Side-chain preferences of a minibinder against a Photobacterium glutathione S-transferase

The binder covered a mostly helical surface of a putative glutathione S-transferase from Photobacterium, where a patch of nonpolar side chains lay among charged and polar ones. All structures and outcomes described here were computed from predictions of the interface, and none was measured.

Target sequence: MSVPILYTLRQCPYAIRARLCLILAELEFEQRDIDLRRKPAEMLDITQKGSVPLLVLENGDYIDESLEIMIWALNKNDPHNLLLSHAPHFFPEMLSLIARNDHKYISALDHYKADARYHNPEVPIYRKLCESFLTDLENRLSNHQYLMTDTLSLADYAILPFIRQFSHIERQWFRQTDYPNIKQWLSSLYQDPIFSKAMKKYPLWDNGRSTVTNKYNDLTMTN

Starting binder, 63 residues: SLREELEASLAKSKVVLAQAIAEIKEARRTGADKDPPLAKGLSIWRADYKLRVQWYQMLLAEL

Modelled complex:
């Protein structure tokens, strides 16, 4: 029986989301790490978007939006109750928070990255716009251990990769900021073995010369 | 009841989803969707409510 195929890029925050939730859902999948400069032809034949993450299902259907991949995985199996299904109001609240991340925050984050990369003297402008969202997250984390409650949820794993990205743009500056709850939240998530599994480095996809099958309890390379 | 609350939430979500779809069609008709921030915001809005509709439908099917 075949397994779903995930085309992914190790450091892409959208792709990190997908890997995290496929692993947390305890689903078996084939992982294909790609190089954006040399995208596989078969990937471009599947999707007009041409981006990662791309999940190709066993029946040939595909999902090319990271949040949809996460929710697809958790609808298959949610052993850690990341959907917080015990209380139906949480899911729309998580979607609202994730939408703020995905639209306004990521827009500011992309400008901040560009400004920092090119040493633009206006770096503090978009950094400060990102901090509007970080301030809200800091306040949430002062009220409970994780973004929604005292337990991990979809919101934590959907937002984590983008806050990680923010923290890496100007590492020394971020270290000196007054975001103790975000820093503790990042630290606790980095120490979780699930994060290490999601960030494991594999050889680039080589048109089938070797395959990587990601399994819940064992990350075994299959030829 | 829980069923009545879920049905009301589903109905509200369907109305908002239909509005988002209609606004995307109108933006395409007028060319307003050539503004990337507007197009991205509309796409996120539709995706959000599509997921809410699916969520409530799944919960109702399990009752």
């Amino acid at each position: 029986m075949s397994v779903p195929i995930l085309y992914t890029l190790r450091q892409c925050p959208y792709a990190i989301r997908a890997r995290l939730c496929l692993i947390l859902a305890e689903l078996e999948f084939e992982q294909r790490d790609i190089d954006l400069r040399r995208k596989p032809a078969e990937m471009l034949d599947i999707t007009q978007k041409g981006s990662v993450p791309l999940l190709v299902l066993e029946n040939g259907d595909y999902i090319d939006e990271s949040l949809e991949i996460m929710i697809w995985a958790l609808n298959k199996n949610d052993p850690h109750n990341l959907l917080l299904s015990h209380a139906p109001h949480f899911f729309p609240e998580m979607l609202s928070l994730i939408a703020r991340n995905d639209h306004k925050y990521i827009s500011a984050l992309d400008h901040y990255k560009a400004d920092a990369r090119y040493h633009n003297p206006e770096v503090p402008i978009y950094r400060k716009l990102c901090e509007s969202f970080l301030t809200d997250l800091e306040n949430r984390l002062s009220n409970h251990q994780y973004l929604m409650t005292d337990t991990l949820s979809l919101a934590d794993y959907a937002i984590l990769p983008f806050i990680r990205q923010f923290s890496h743009i100007e590492r020394q500056w971020f270290r000196q900021t007054d975001y103790p709850n975000i820093k503790q939240w990042l630290s606790s998530l980095y120490q979780d073995p699930i994060f290490s599994k999601a960030m494991k480095k594999y050889p680039l996809w080589d048109n089938g010369r070797s395959t990587v099958t990601n399994k819940y309890n064992d990350l075994t390379m299959t030829n | 009841s829980l069923r009545e609350e879920l049905e009301a939430s589903l109905a509200k979500s369907k109305v908002v989803l239909a509005q988002a779809i209609a606004e995307i069609k109108e933006a395409r008709r007028t060319g307003a969707d050539k503004d990337p921030p507007l197009a991205k915001g509309l796409s996120i809005w539709r995706a959000d409510y599509k997921l809410r509709v699916q969520w409530y439908q799944m919960l109702l099917a399990e009752l």

The starting design met the target through its second helix. Binder K40 and I44 lay against target H103, with I44 also reaching A99 and D102, and binder K50 formed a salt bridge with target E68. Further along, binder L51 rested on target L67, I71 and L95, R52 on P92, W55 on L83, S85 and F91, and L59 on P88. Each variant was made from the running best and compared with it.

The first variant changed R to E at position 52 and was predicted to be severely damaging. Binder R52 had rested against target P92 and made hydrogen bonds to its backbone and to target S96. With E52, the binder could not be placed with confidence. Glutamate is shorter and cannot donate a hydrogen bond to a backbone carbonyl, which probably contributed.

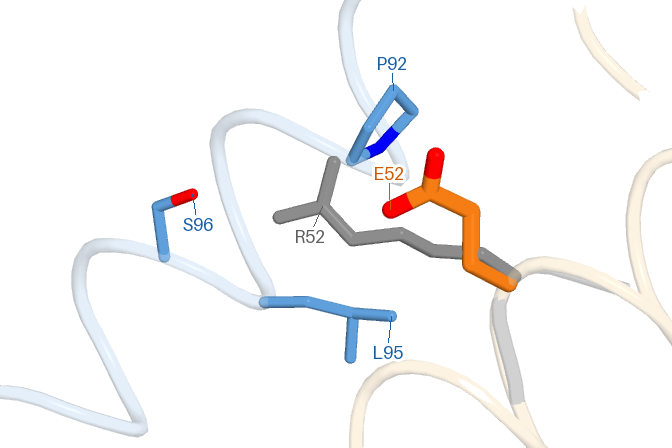
R to E at position 52, overlaid on the earlier pose, with the old side chain in gray, the new one in orange and target P92, L95 and S96 in blue. In every panel, a dashed line is a polar contact in that particular model; the text counts only contacts that most of the models share.

Changing D to L at position 48 was also predicted to be strongly damaging. Binder D48 had only grazed target L95, S96 and A99, yet the leucine variant had no reliable binding position. Those light contacts did not explain so large an effect.

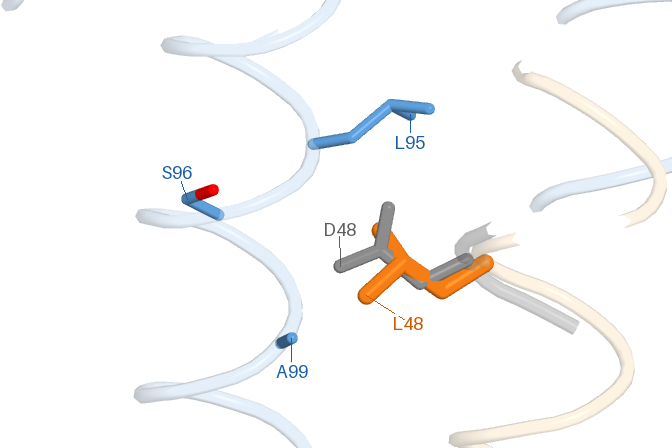
D to L at position 48, with target L95, S96 and A99.

The edit of Y to V at position 56 was predicted to be highly damaging. Binder Y56 had made only marginal contact with target P92, but with valine the arrangement of the complex became uncertain. The aromatic ring may have had a supporting role that its target contacts did not reveal.

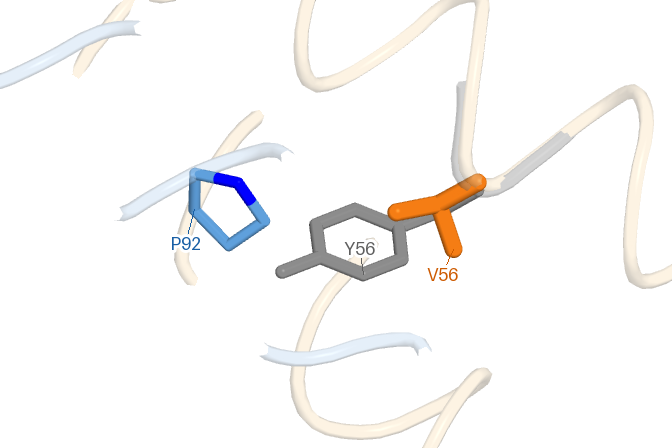
Y to V at position 56, overlaid on the earlier pose beside target P92.

A variant with P to D at position 37 was predicted to be strongly advantageous. Binder P37, early in the second helix, had scarcely reached target H103, whereas D37 formed hydrogen bonds to it through both backbone and side chain. Binder W55 also gained a hydrogen bond to the backbone of target P88. Aspartate supplies a carboxylate and a backbone NH, both absent from proline, and so probably suited this polar edge better. The variant became the running best.

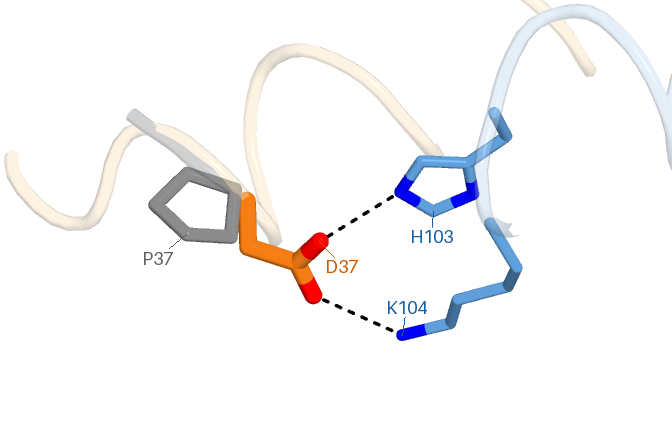
P to D at position 37, with target H103 and K104.

At the same site, D to S at position 37 was predicted to be damaging. The hydrogen bonds to target H103 disappeared, leaving S37 in faint contact with it. Since serine also has a backbone NH, the earlier gain seemed to depend on the reach or charge of aspartate, beyond the mere removal of proline. D37 was kept.

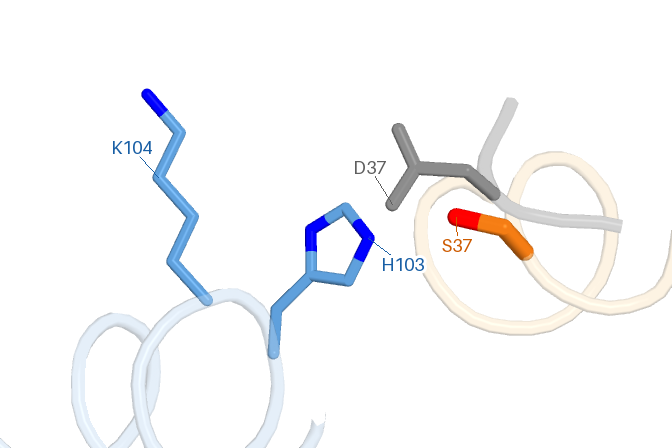
D to S at position 37, with target H103 and K104.

The change of A to R at position 47 was predicted to be highly advantageous. Binder A47 had made no consistent contact, while R47 lay against target L67 and formed a salt bridge with target D102, apparently outweighing the nearby positive charge of target R17. Elsewhere, binder L51 gained contact with target F91, and the salt bridge from binder K50 to target E68, which had lapsed in the running best, returned. Binder K40 lost its hydrogen bond to the backbone of target D102. This variant, carrying D37 and R47, became the running best.

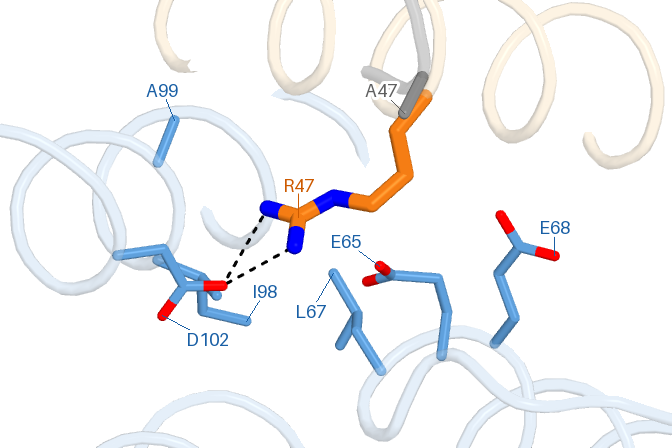
A to R at position 47, with target residues including L67, E68 and D102.

Editing L to P at position 51 was predicted to be severely damaging. Binder L51 had nestled among target L67, I71, F91 and L95, and the proline variant gave no dependable complex. Proline probably both withdrew the side chain that filled this hydrophobic patch and distorted the helix carrying the interface.

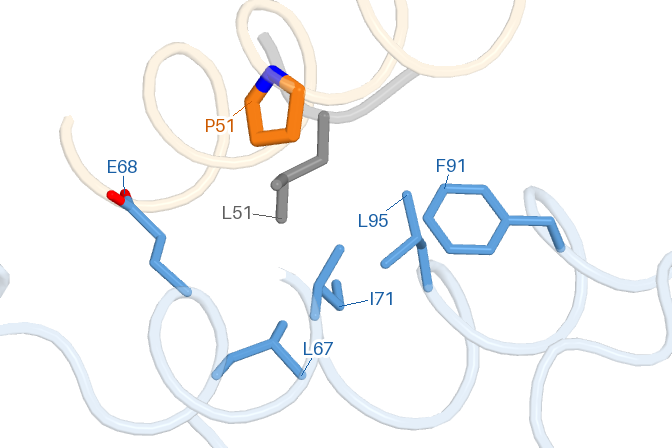
L to P at position 51, overlaid on the earlier pose among target L67, I71, F91 and L95.

The exchange of R to K at position 47 was predicted to be strongly damaging. Where arginine had engaged target L67 and D102, lysine paired with target E65, and binder L51 lost contact with target F91. Positive charge alone thus appeared insufficient, and the longer reach and broad guanidinium group of arginine may have been needed to engage D102.

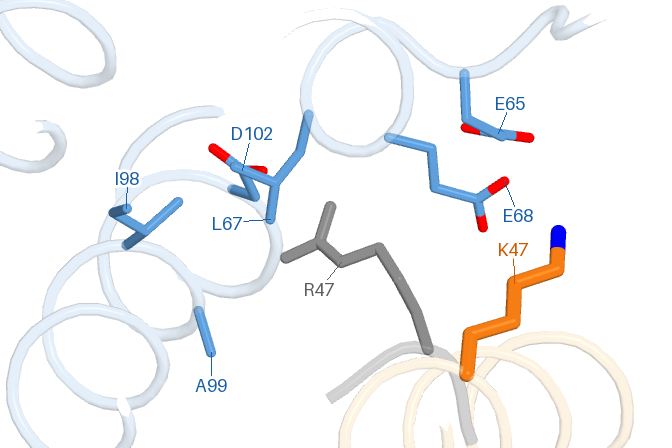
R to K at position 47, with target residues including E65, L67 and D102.

With R to H at position 47, the prediction was again of a highly damaging edit. Binder H47 sat against target E65 and E68 and hydrogen bonded to E68, giving up the contacts with L67 and D102. Binder K40 recovered its bond to the target D102 backbone, but binder L51 lost target F91 and binder W55 lost its bond to target P88. The shorter, mostly neutral histidine seemed unable to compensate through its new partners.

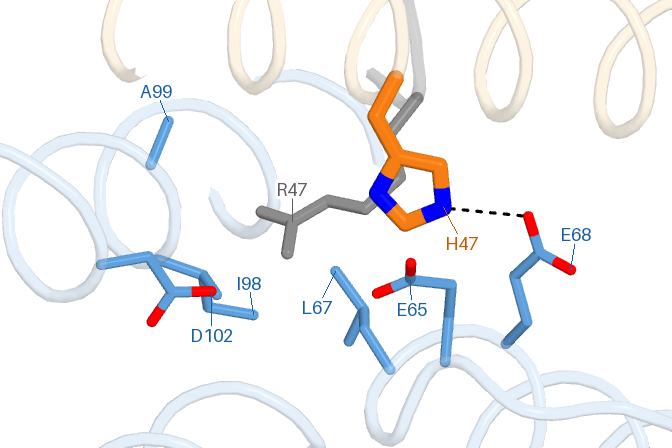
R to H at position 47, with target residues including E65, E68 and D102.

A variant carrying Y to L at position 56 was predicted to be severely damaging. The glancing contact of binder Y56 with target P92 gave way to a complex of uncertain geometry. Leucine favors helices more than valine does, so poor helix formation was unlikely to account for both results. Something particular to tyrosine seemed to matter, although the contacts did not show what.

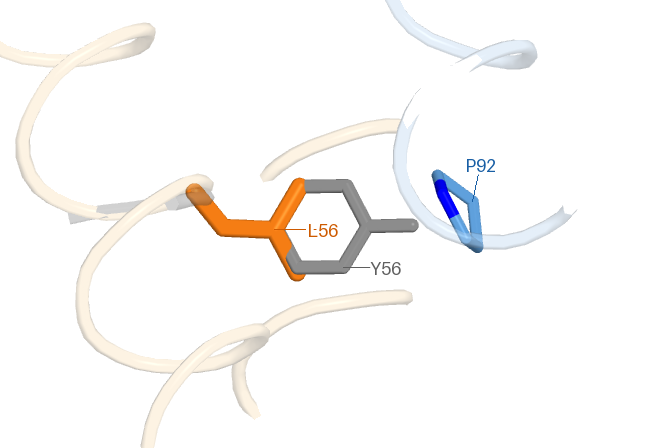
Y to L at position 56, overlaid on the earlier pose beside target P92.

Changing W to R at position 55 was predicted to be strongly damaging. Binder W55 had covered target L83, S85 and F91 while hydrogen bonding to the backbone of P88, and with arginine the binder found no well-defined placement. Arginine can also donate hydrogen bonds, but its charged, flexible side chain was probably a poor match for this largely nonpolar site.

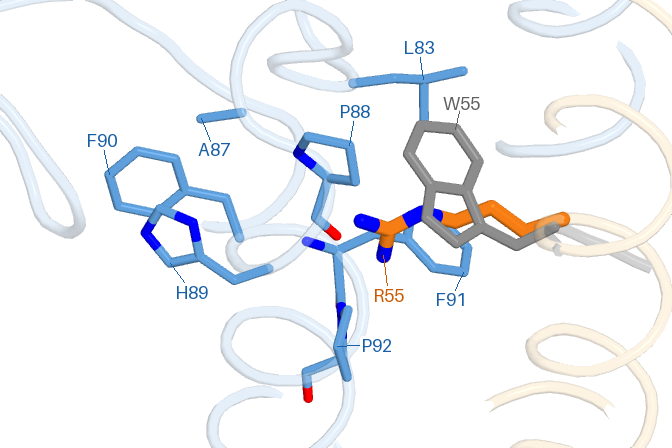
W to R at position 55, overlaid on the earlier pose near target L83, P88, F91 and P92.

The edit of W to M at position 55 was likewise predicted to be highly damaging. Of the target residues that tryptophan had engaged, methionine retained only F91, and binder R52 lost its hydrogen bonds to target P92 and S96. Hydrophobicity alone therefore seemed inadequate. Taken with the arginine result, this suggested that the site favored the broad indole ring, which combines a nonpolar face with a hydrogen bond donor.

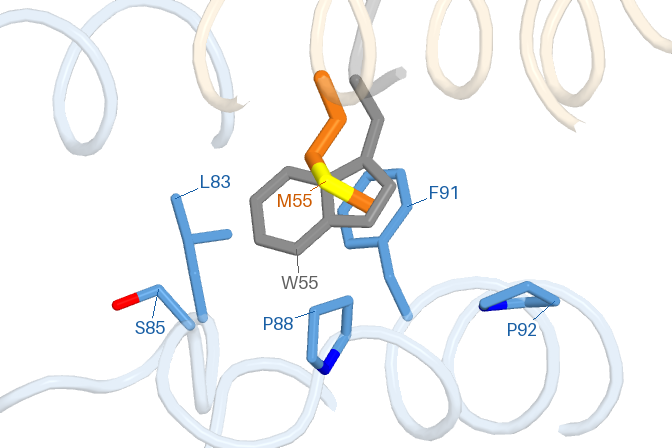
W to M at position 55, with target L83, S85, P88, F91 and P92.

The exchange of K to R at position 50 was predicted to be tolerated, leaving the design essentially level with the running best. Either side chain formed a salt bridge with target E68, suggesting that this site mainly required a long, positively charged partner. Binder L6 also came into contact with target P88, without evident benefit. K50 was retained.

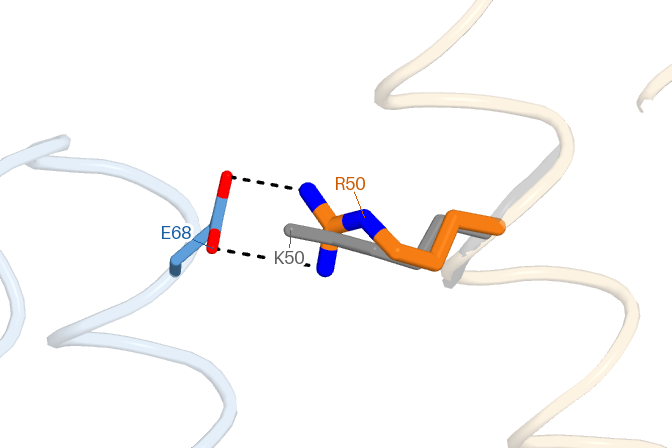
K to R at position 50, with target E68.

For D to R at position 48, the predicted effect was severely damaging. In the running best, binder D48 only brushed target L95, and with arginine no trustworthy placement emerged. Leucine and arginine both add bulk and remove a negative charge, so crowding or altered electrostatics could have been responsible, but the contacts established neither.

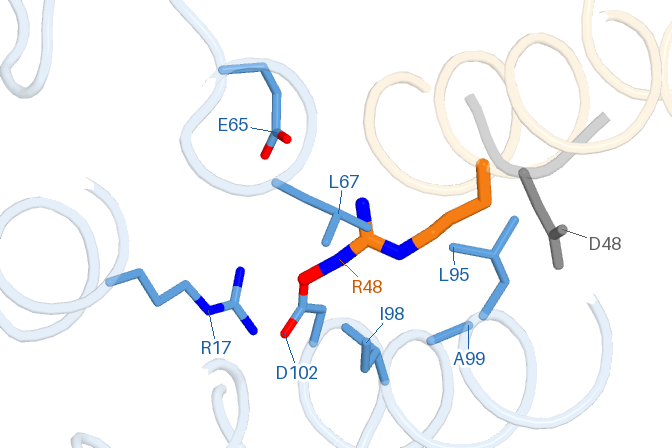
D to R at position 48, with target residues including R17, L95, A99 and D102.

A variant with R to F at position 47 was predicted to be strongly damaging. Binder F47 leaned on target E68 in place of L67 and D102, and binder D37 lost both its hydrogen bonds to target H103 and a salt bridge that it had made with target K104 in the running best. Binder L6 gained contact with target P88. An uncharged ring cannot form the salt bridge to D102, and its loss may have loosened that end of the interface.

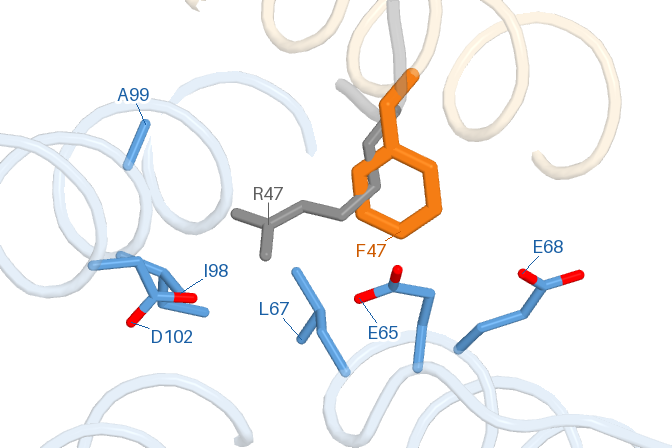
R to F at position 47, with target residues including L67, E68 and D102.

Changing L to D at position 59 was predicted to be highly damaging. Binder L59, near the end of the second helix, had rested on target P88, and the aspartate variant could not be positioned reliably. A short, charged side chain was probably ill suited to covering the nonpolar proline ring.

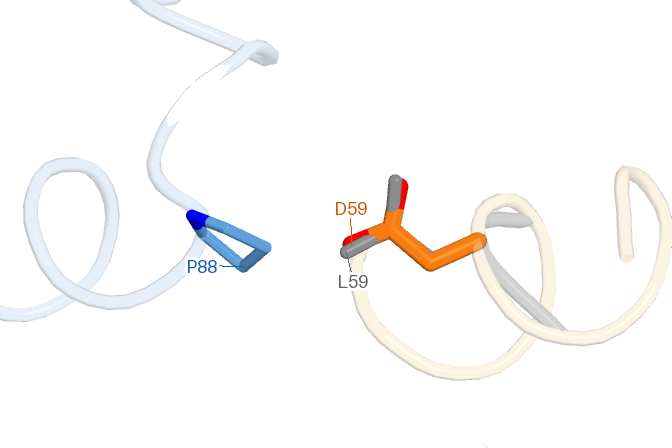
L to D at position 59, overlaid on the earlier pose beside target P88.

The best design overall combined P to D at position 37 with A to R at position 47. It ranked far above the start, and its interface was predicted with confidence.

Final binder sequence: SLREELEASLAKSKVVLAQAIAEIKEARRTGADKDPDLAKGLSIWRRDYKLRVQWYQMLLAEL

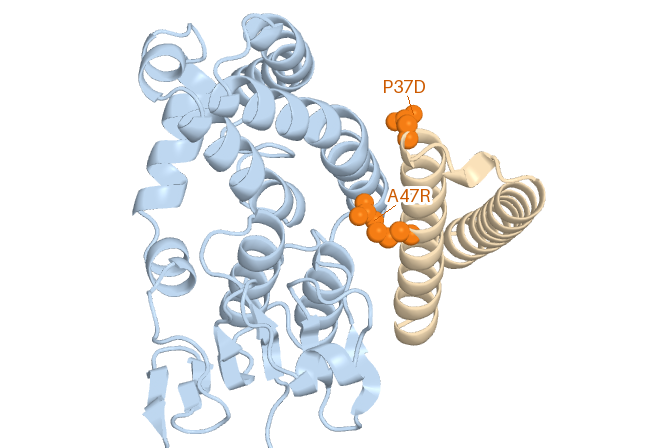
The whole final complex, with the target in pale blue, the binder in pale orange and the changed side chains, D37 and R47, as orange spheres.

Taken together, the predictions favored a binder helix that joined nonpolar packing to specific polar contacts. The packing called for leucine at binder position 51 against target L67, I71, F91 and L95, tryptophan at 55 across L83, S85 and F91, and leucine at 59 on P88. The polar contacts called for aspartate at binder position 37 beside target H103 and K104, arginine at 47 reaching D102, arginine at 52 bonding to P92 and S96, and either lysine or arginine at 50 opposite E68. Binder K40 and I44 also lay in the interface, but were not varied.

The predictions disfavored proline at binder positions 37 and 51, serine at 37, a charge reversal at 52, charged residues in place of W55 or L59, and substitutes that kept only part of a side chain's chemistry, such as lysine at 47 or methionine at 55. Histidine and phenylalanine at 47 also fared poorly. They also favored keeping binder D48 and Y56, where every replacement tried was predicted to be strongly damaging even though neither residue made much contact with the target.